Let's begin with a phenylalanine. It sat in a loop of our target, a TfoX/Sxy family protein from Bullifex, and two helices of a 73-residue minibinder gathered around its ring. Every structure and binding effect I describe was computed, not measured.

The target: MSSNLAIVEYLIDNISECGDIAYKKMFGDYCIYIDSKVLGFVCDDIFYVKRTDIGLKAYPDIEMGYPYEGASLYPILDIENRELLIDYINTIKEALPEKTKKRPKPL

The starting binder: QTEEEFLALFRRLSPAGRREFLENMADMILLETGSSDYGPNEEYSDEEMLRRIIEVMSPAEVARFMKAAKKQQ

A model of the two together, with the target as the first chain:
């Protein structure tokens, strides 16, 4: 198995106190969820999180990067810096959009 | 054209594979844009949903999705 899963498992262990953490393999990378909401993804062993206004305001100097050619910028969280990792995730988690799991109900 | 190429790749996936691919695209669209309007649903067929995704994503992201679809062949 590749080292990418071991990095994901290490990340999940470090942030499990923030909420119900899950992952899914996605196009050769891993999508990370908190409380059934999309939190971010791991690409080339780097953890990128969804851009949120509250996160960027709270951490204006956060490292940003491109996960792949042609991508937008995403905040990068160092999975080894547990205090910042937990604080950042707790700051943004209420602002994360819900997934499109619901269908319009028949009238 | 690019849309027709992507549809051809998408049609070679099983019905379950198409839904899984759409769910993964939906997660990337949600990450990129914040929109939860994309993914498998009752209003649009899987192919109609793919066409809508192609219209809203950048050419670079569409190319990345097509590359992923080729690897699943």
């Amino acid at each position: 198995m590749s080292s990418n899963l071991a990095i994901v498992e290490y990340l999940i262990d470090n942030i499990s106190e923030c909420g119900d953490i899950a992952y899914k393999k996605m196009f050769g990378d891993y999508c990370i969820y908190i409380d059934s909401k999309v939190l971010g993804f791991v690409c080339d062993d780097i953890f990128y999180v969804k851009r949120t206004d509250i996160g960027l305001k709270a951490y204006p100097d956060i490292e940003m990067g491109y996960p792949y050619e042609g991508a937008s910028l995403y905040p990068i969280l160092d999975i080894e810096n547990r205090e910042l990792l937990i604080d950042y995730i707790n700051t943004i988690k209420e602002a994360l959009p819900e997934k499109t799991k619901k269908r319009p109900k028949p009238l | 054209q690019t849309e027709e190429e992507f549809l051809a790749l998408f049609r070679r996936l099983s019905p379950a594979g198409r839904r899984e691919f759409l769910e993964n695209m939906a997660d990337m669209i949600l990450l990129e844009t914040g929109s939860s309007d994309y993914g498998p649903n009752e209003e649009y067929s899987d192919e109609e949903m793919l066409r809508r995704i192609i219209e809203v994503m950048s050419p670079a992201e569409v190319a990345r999705f097509m590359k992923a679809a080729k690897k699943q062949q």

That phenylalanine was the target's F27. Along binder helix 2, D27 paired with target K24 and K99, L30 and L31 leaned on target V38 and K50, and E32 reached target R51. Helix 4 also covered target Y68. A script chose the edits, each time changing the best design so far, which I'll call the parent.

## Trial 1

Following L31->V + E32->D + A60->W, predicted affinity fell sharply relative to the parent. On helix 2, the shorter valine let go of target G40, and aspartate no longer reached target R51. The tryptophan on helix 4 met target E69. Shortening two neighbors may have loosened the fit, but I can't single out either.

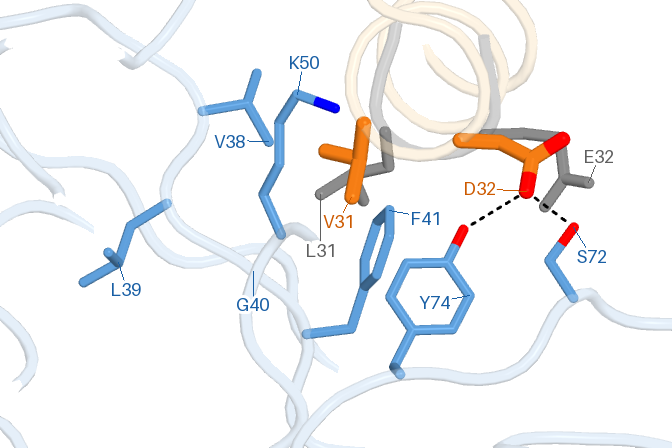
L31->V + E32->D near target V38, F41, K50 and Y74, with old side chains gray, new ones orange and target residues blue. Dashes in these pictures mark polar contacts in a single prediction; only those that persist from model to model count as bonds in the text.

## Trial 2

My read on F21->M + P40->R + A60->Q was a loss in predicted affinity. Methionine still touched target F27, though binder M25 no longer did. The loop arginine gave up a backbone hydrogen bond to target R103, while glutamine settled against target G70. Thinner packing around F27 plausibly contributed.

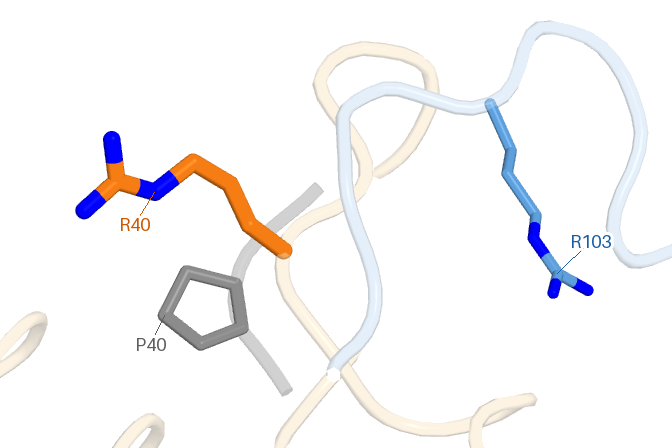
P40->R beside target R103.

## Trial 3

Modelled binding with N24->D held about level. On helix 2, a hydrogen bond to target K24 became a salt bridge. Binder E20 also paired with that lysine, but binder D27 released it, so the changes may have cancelled. The parent stayed.

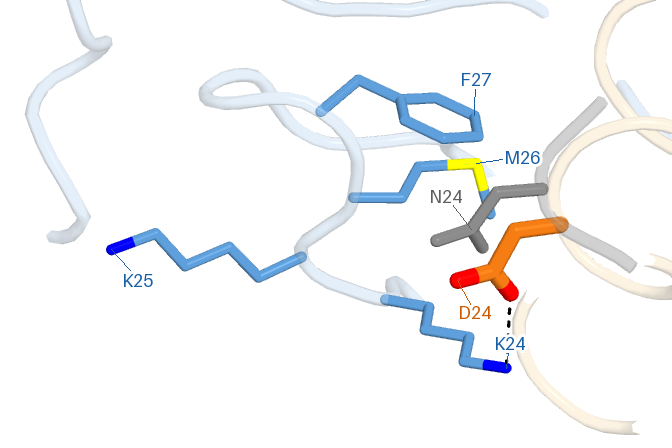
N24->D with target K24, M26 and F27.

## Trial 4

For E32->I + P40->L + E61->L, the computed effect was strongly unfavorable. Isoleucine lost the polar links to target R51, S72 and Y74, the loop lost its bond to target R103, and binder L61 touched target Y68 without hydrogen bonding to it. The added hydrocarbon apparently found little packing to compensate.

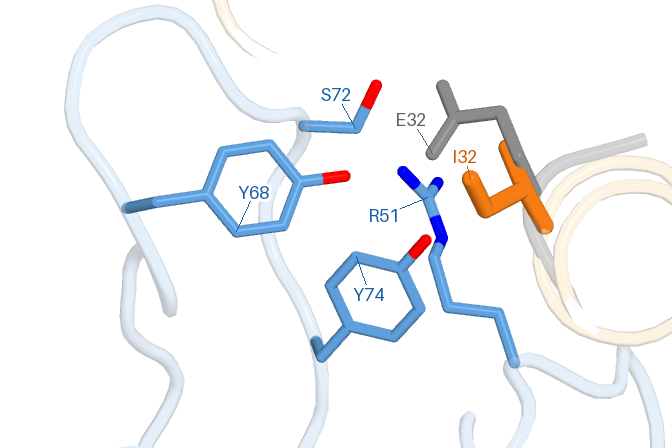
E32->I among target R51, Y68, S72 and Y74.

## Trial 5

Introducing E55->R kept predicted affinity about where it was. This helix 3 position made no lasting contact with the target under either charge, and the edit was set aside.

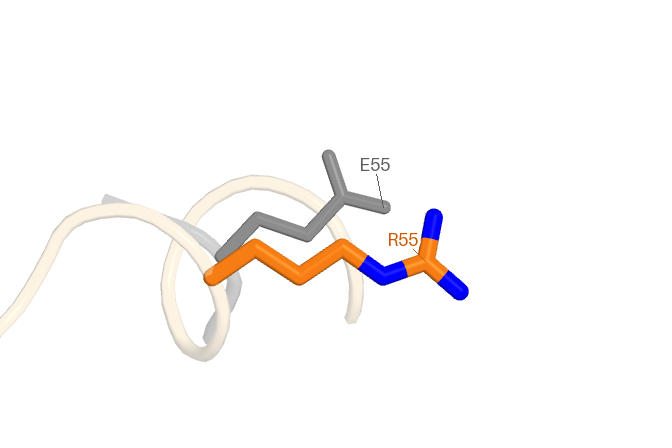
E55->R, with no target residue near enough to show.

## Trial 6

The predicted effect of E32->S on binding was positive. Serine traded the salt bridge to target R51 and glutamate's other bonds for a backbone hydrogen bond with target Y74. Meanwhile, binder S58, A60 and E61 engaged the target loop at E69 and G70. I infer that a small, uncharged polar residue let the binder settle against that loop. This became the parent.

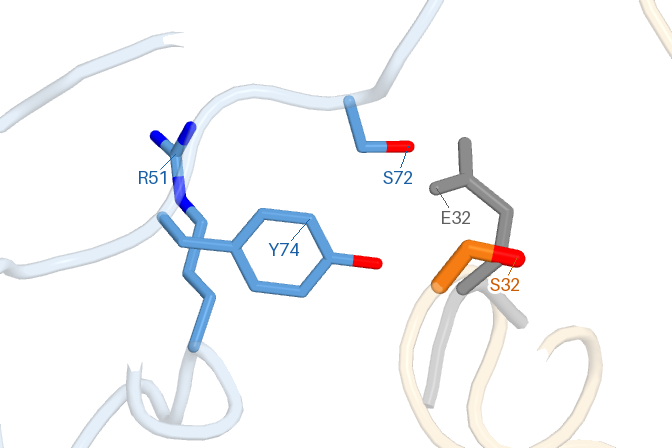
E32->S with target R51, S72 and Y74.

## Trial 7

After P40->D + E61->N, expected affinity was roughly maintained. Asparagine moved from target G70 to Y68 and the backbone of E69, while the loop aspartate left target R103. Binder Q72 gained hydrogen bonds as binder S58 lost its own. It looked like an even exchange, and the parent stayed.

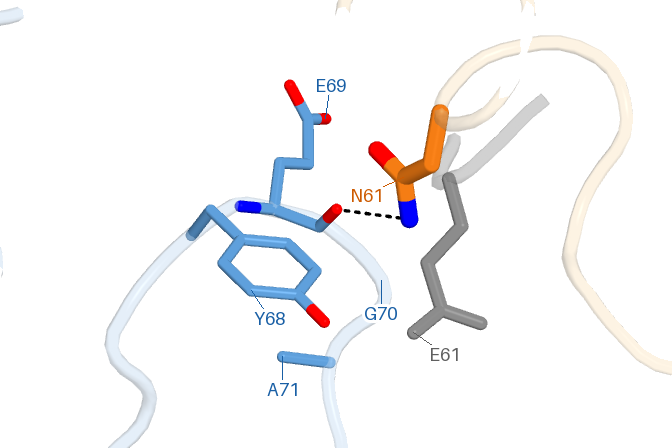
E61->N along target Y68, E69, G70 and A71.

## Trial 8

I read F65->H as a predicted loss in affinity. The phenylalanine on helix 4 had rested against target F27, whereas the smaller, more polar histidine only grazed target M26 and Y68. Binder F21, N24 and M25 also came away from F27, suggesting that in this parent the whole pocket loosened.

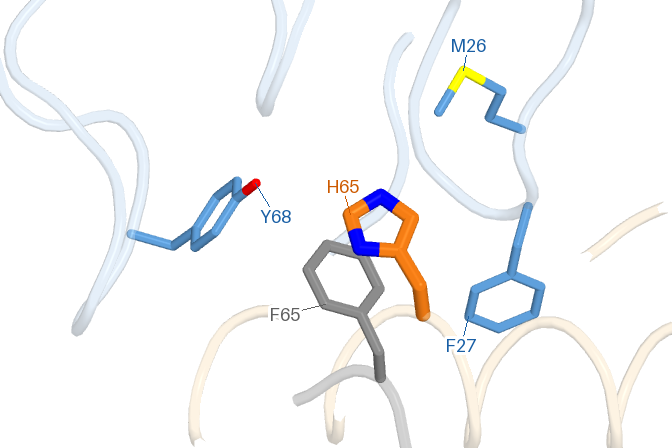
F65->H near target M26, F27 and Y68.

## Trial 9

Computed binding with R19->Q + E42->Y + A68->S worsened. Serine added a hydrogen bond to the backbone of target F27, but the loop tyrosine lost target P104, and glutamine merely brushed target K105. Binder D27 and L31 also released target K99 and K50, respectively, which may have outweighed the gains.

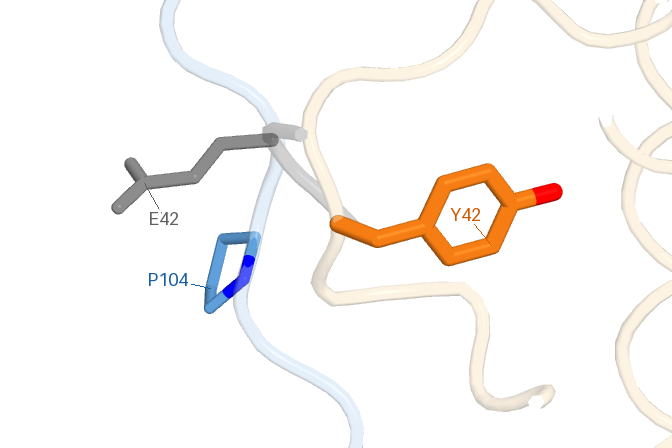
E42->Y beside target P104.

## Trial 10

For N24->D + F65->H + A68->E, the prediction was favorable for binding. Aspartate formed a salt bridge with target K24. Histidine lay against target F27 and Y68, hydrogen bonding to the tyrosine, and glutamate kept alanine's contact with F27.

Remember that N24->D alone had been neutral and F65->H alone unfavorable. Histidine's fit thus seemed to depend on its neighbors, although A68->E was never tested alone and can't take the credit. All three went into the new parent.

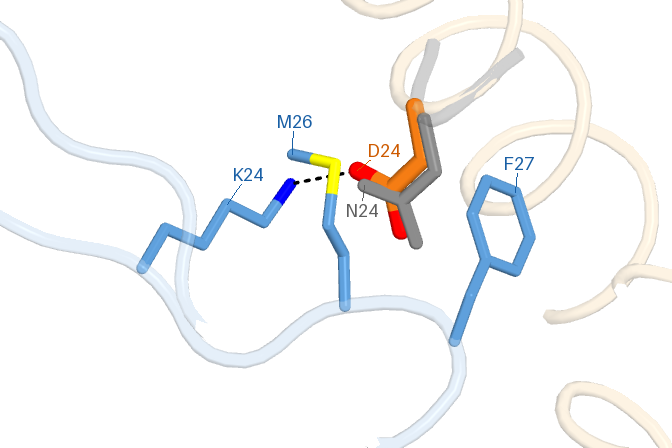
N24->D facing target K24, M26 and F27.

## Trial 11

Introducing E43->F + K70->L raised predicted affinity. Binder loop position 43, previously without a stable partner, now rested on target K105, and an aromatic ring suits lysine's long hydrocarbon stem and positive tip. Position 70 on helix 4 had no lasting contact before or after. The ring is a tempting explanation, but the edits came together, and both were carried forward.

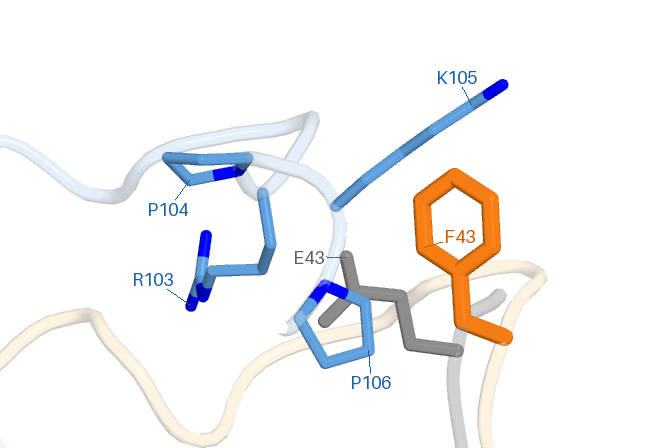
E43->F alongside target R103, P104, K105 and P106.

## Trial 12

The modelled effect of D27->N + L30->E + S36->A was strongly negative. In the parent, D27 bonded to target Y33 and K99, L30 lay against target P97 and K99, and S36 only skimmed the target. The variant could not be placed reliably, so I can only suspect that removing a paired charge and charging a packing position were costly.

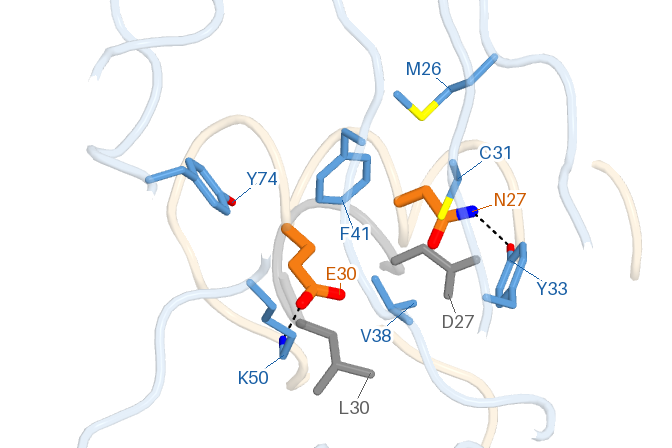
D27->N + L30->E with target Y33, V38, F41 and K50.

## Trial 13

Following E20->L + L30->Y + D37->E, predicted affinity dropped far below the parent's. Binder E20 and D37 had made only glancing contacts, with target K24 and R103. Tyrosine may have fitted poorly in leucine's place beside target P97, but there was no trustworthy complex in which to check.

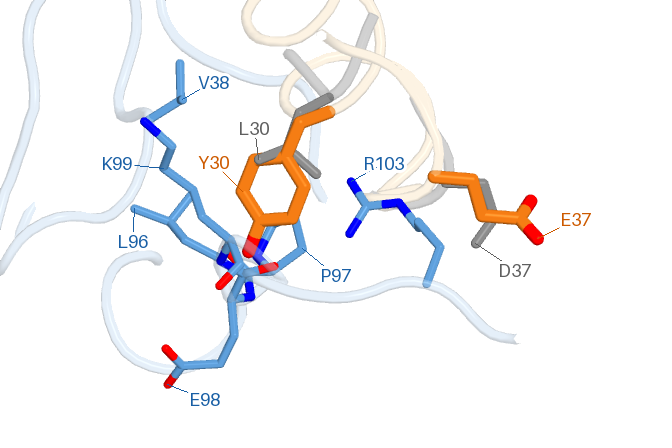
L30->Y + D37->E, laid onto the parent's pose, near target V38, P97, K99 and R103.

## Trial 14

My read on F21->I + D24->E was a large predicted loss. On helix 2, isoleucine scarcely reached target F27, and the longer glutamate swapped the salt bridge with target K24 for a bond to F27's backbone. Binder M25 and M28 lost that ring too, so its pocket had apparently opened.

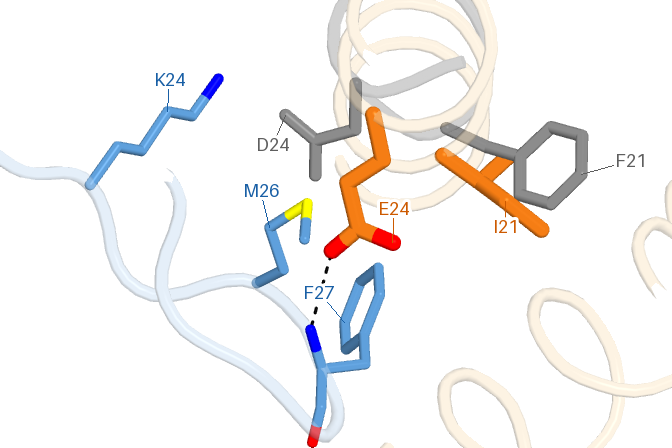
F21->I + D24->E around target K24, M26 and F27.

## Trial 15

Expected binding with L30->F + R64->F worsened greatly. The edits replaced the leucine beside target P97 and K99 and removed helix 4's salt bridge to target D29. The variant's placement was too uncertain for new contacts to explain the result.

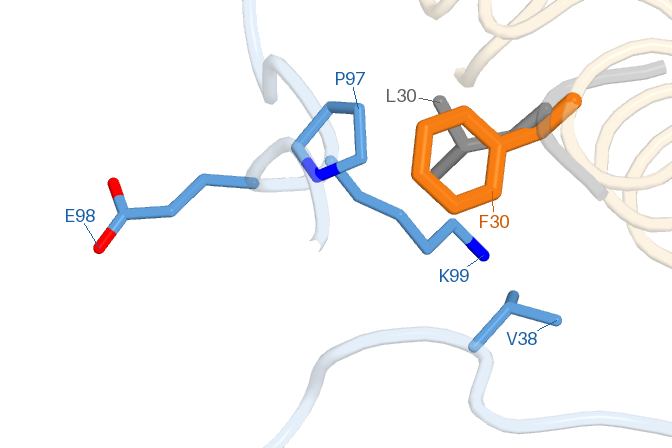
L30->F near target V38, P97, E98 and K99.

## Trial 16

For S36->T + F43->D, the computed effect was about neutral. Threonine, like serine, only skimmed target E98 and T100, while aspartate lost the contact with target K105. That cautions us against crediting the ring alone in trial 11. The parent stayed.

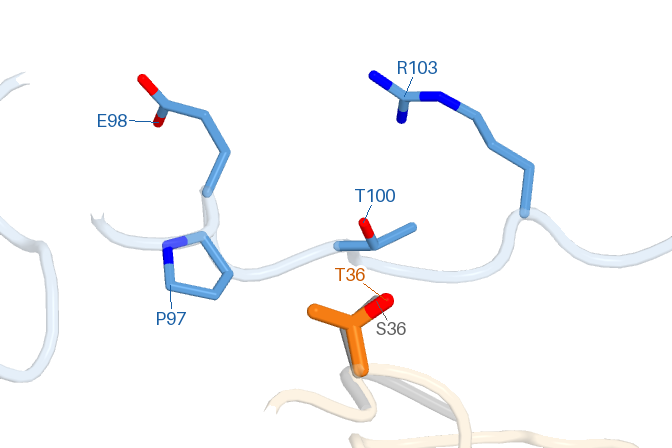
S36->T beside target P97, E98, T100 and R103.

## What the predictions favored

The best design came from trial 11 and carried N24->D + E32->S + E43->F + F65->H + A68->E + K70->L. Its interface was modelled with confidence, and its predicted binding was far better than at the start.

Its sequence: QTEEEFLALFRRLSPAGRREFLEDMADMILLSTGSSDYGPNEFYSDEEMLRRIIEVMSPAEVARHMKEALKQQ

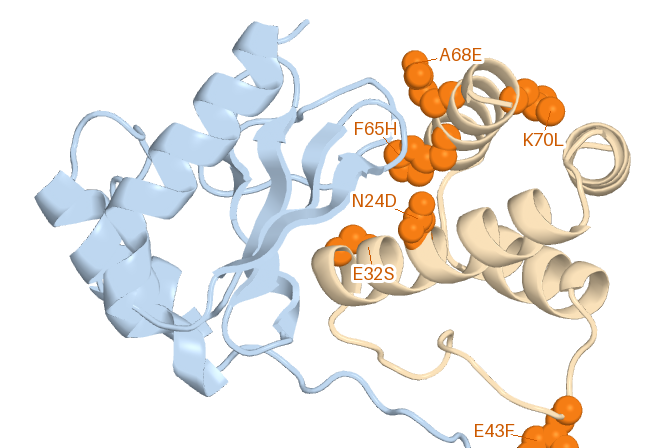
The final complex, with the target pale blue, the binder pale orange and side chains that differ from the start as orange spheres.

So what did this target want? The predictions favored enclosing its F27 with the binder's hydrophobic F21, M25 and M28. Histidine at binder position 65 joined that pocket and reached target Y68 when accompanied by binder D24 and E68, but was unfavorable alone. Around this core, binder D24, D27 and R64 supplied opposite charges for target K24, K99 and D29. Leucines at binder positions 30 and 31 covered target P97, V38 and F41, and a small serine was preferred to glutamate at binder position 32.

The predictions argued against thinning the packing around target F27, replacing paired polar residues with hydrophobic ones, and putting charged or aromatic side chains at binder position 30. Hold the last two warnings more loosely, because those edits always came with others.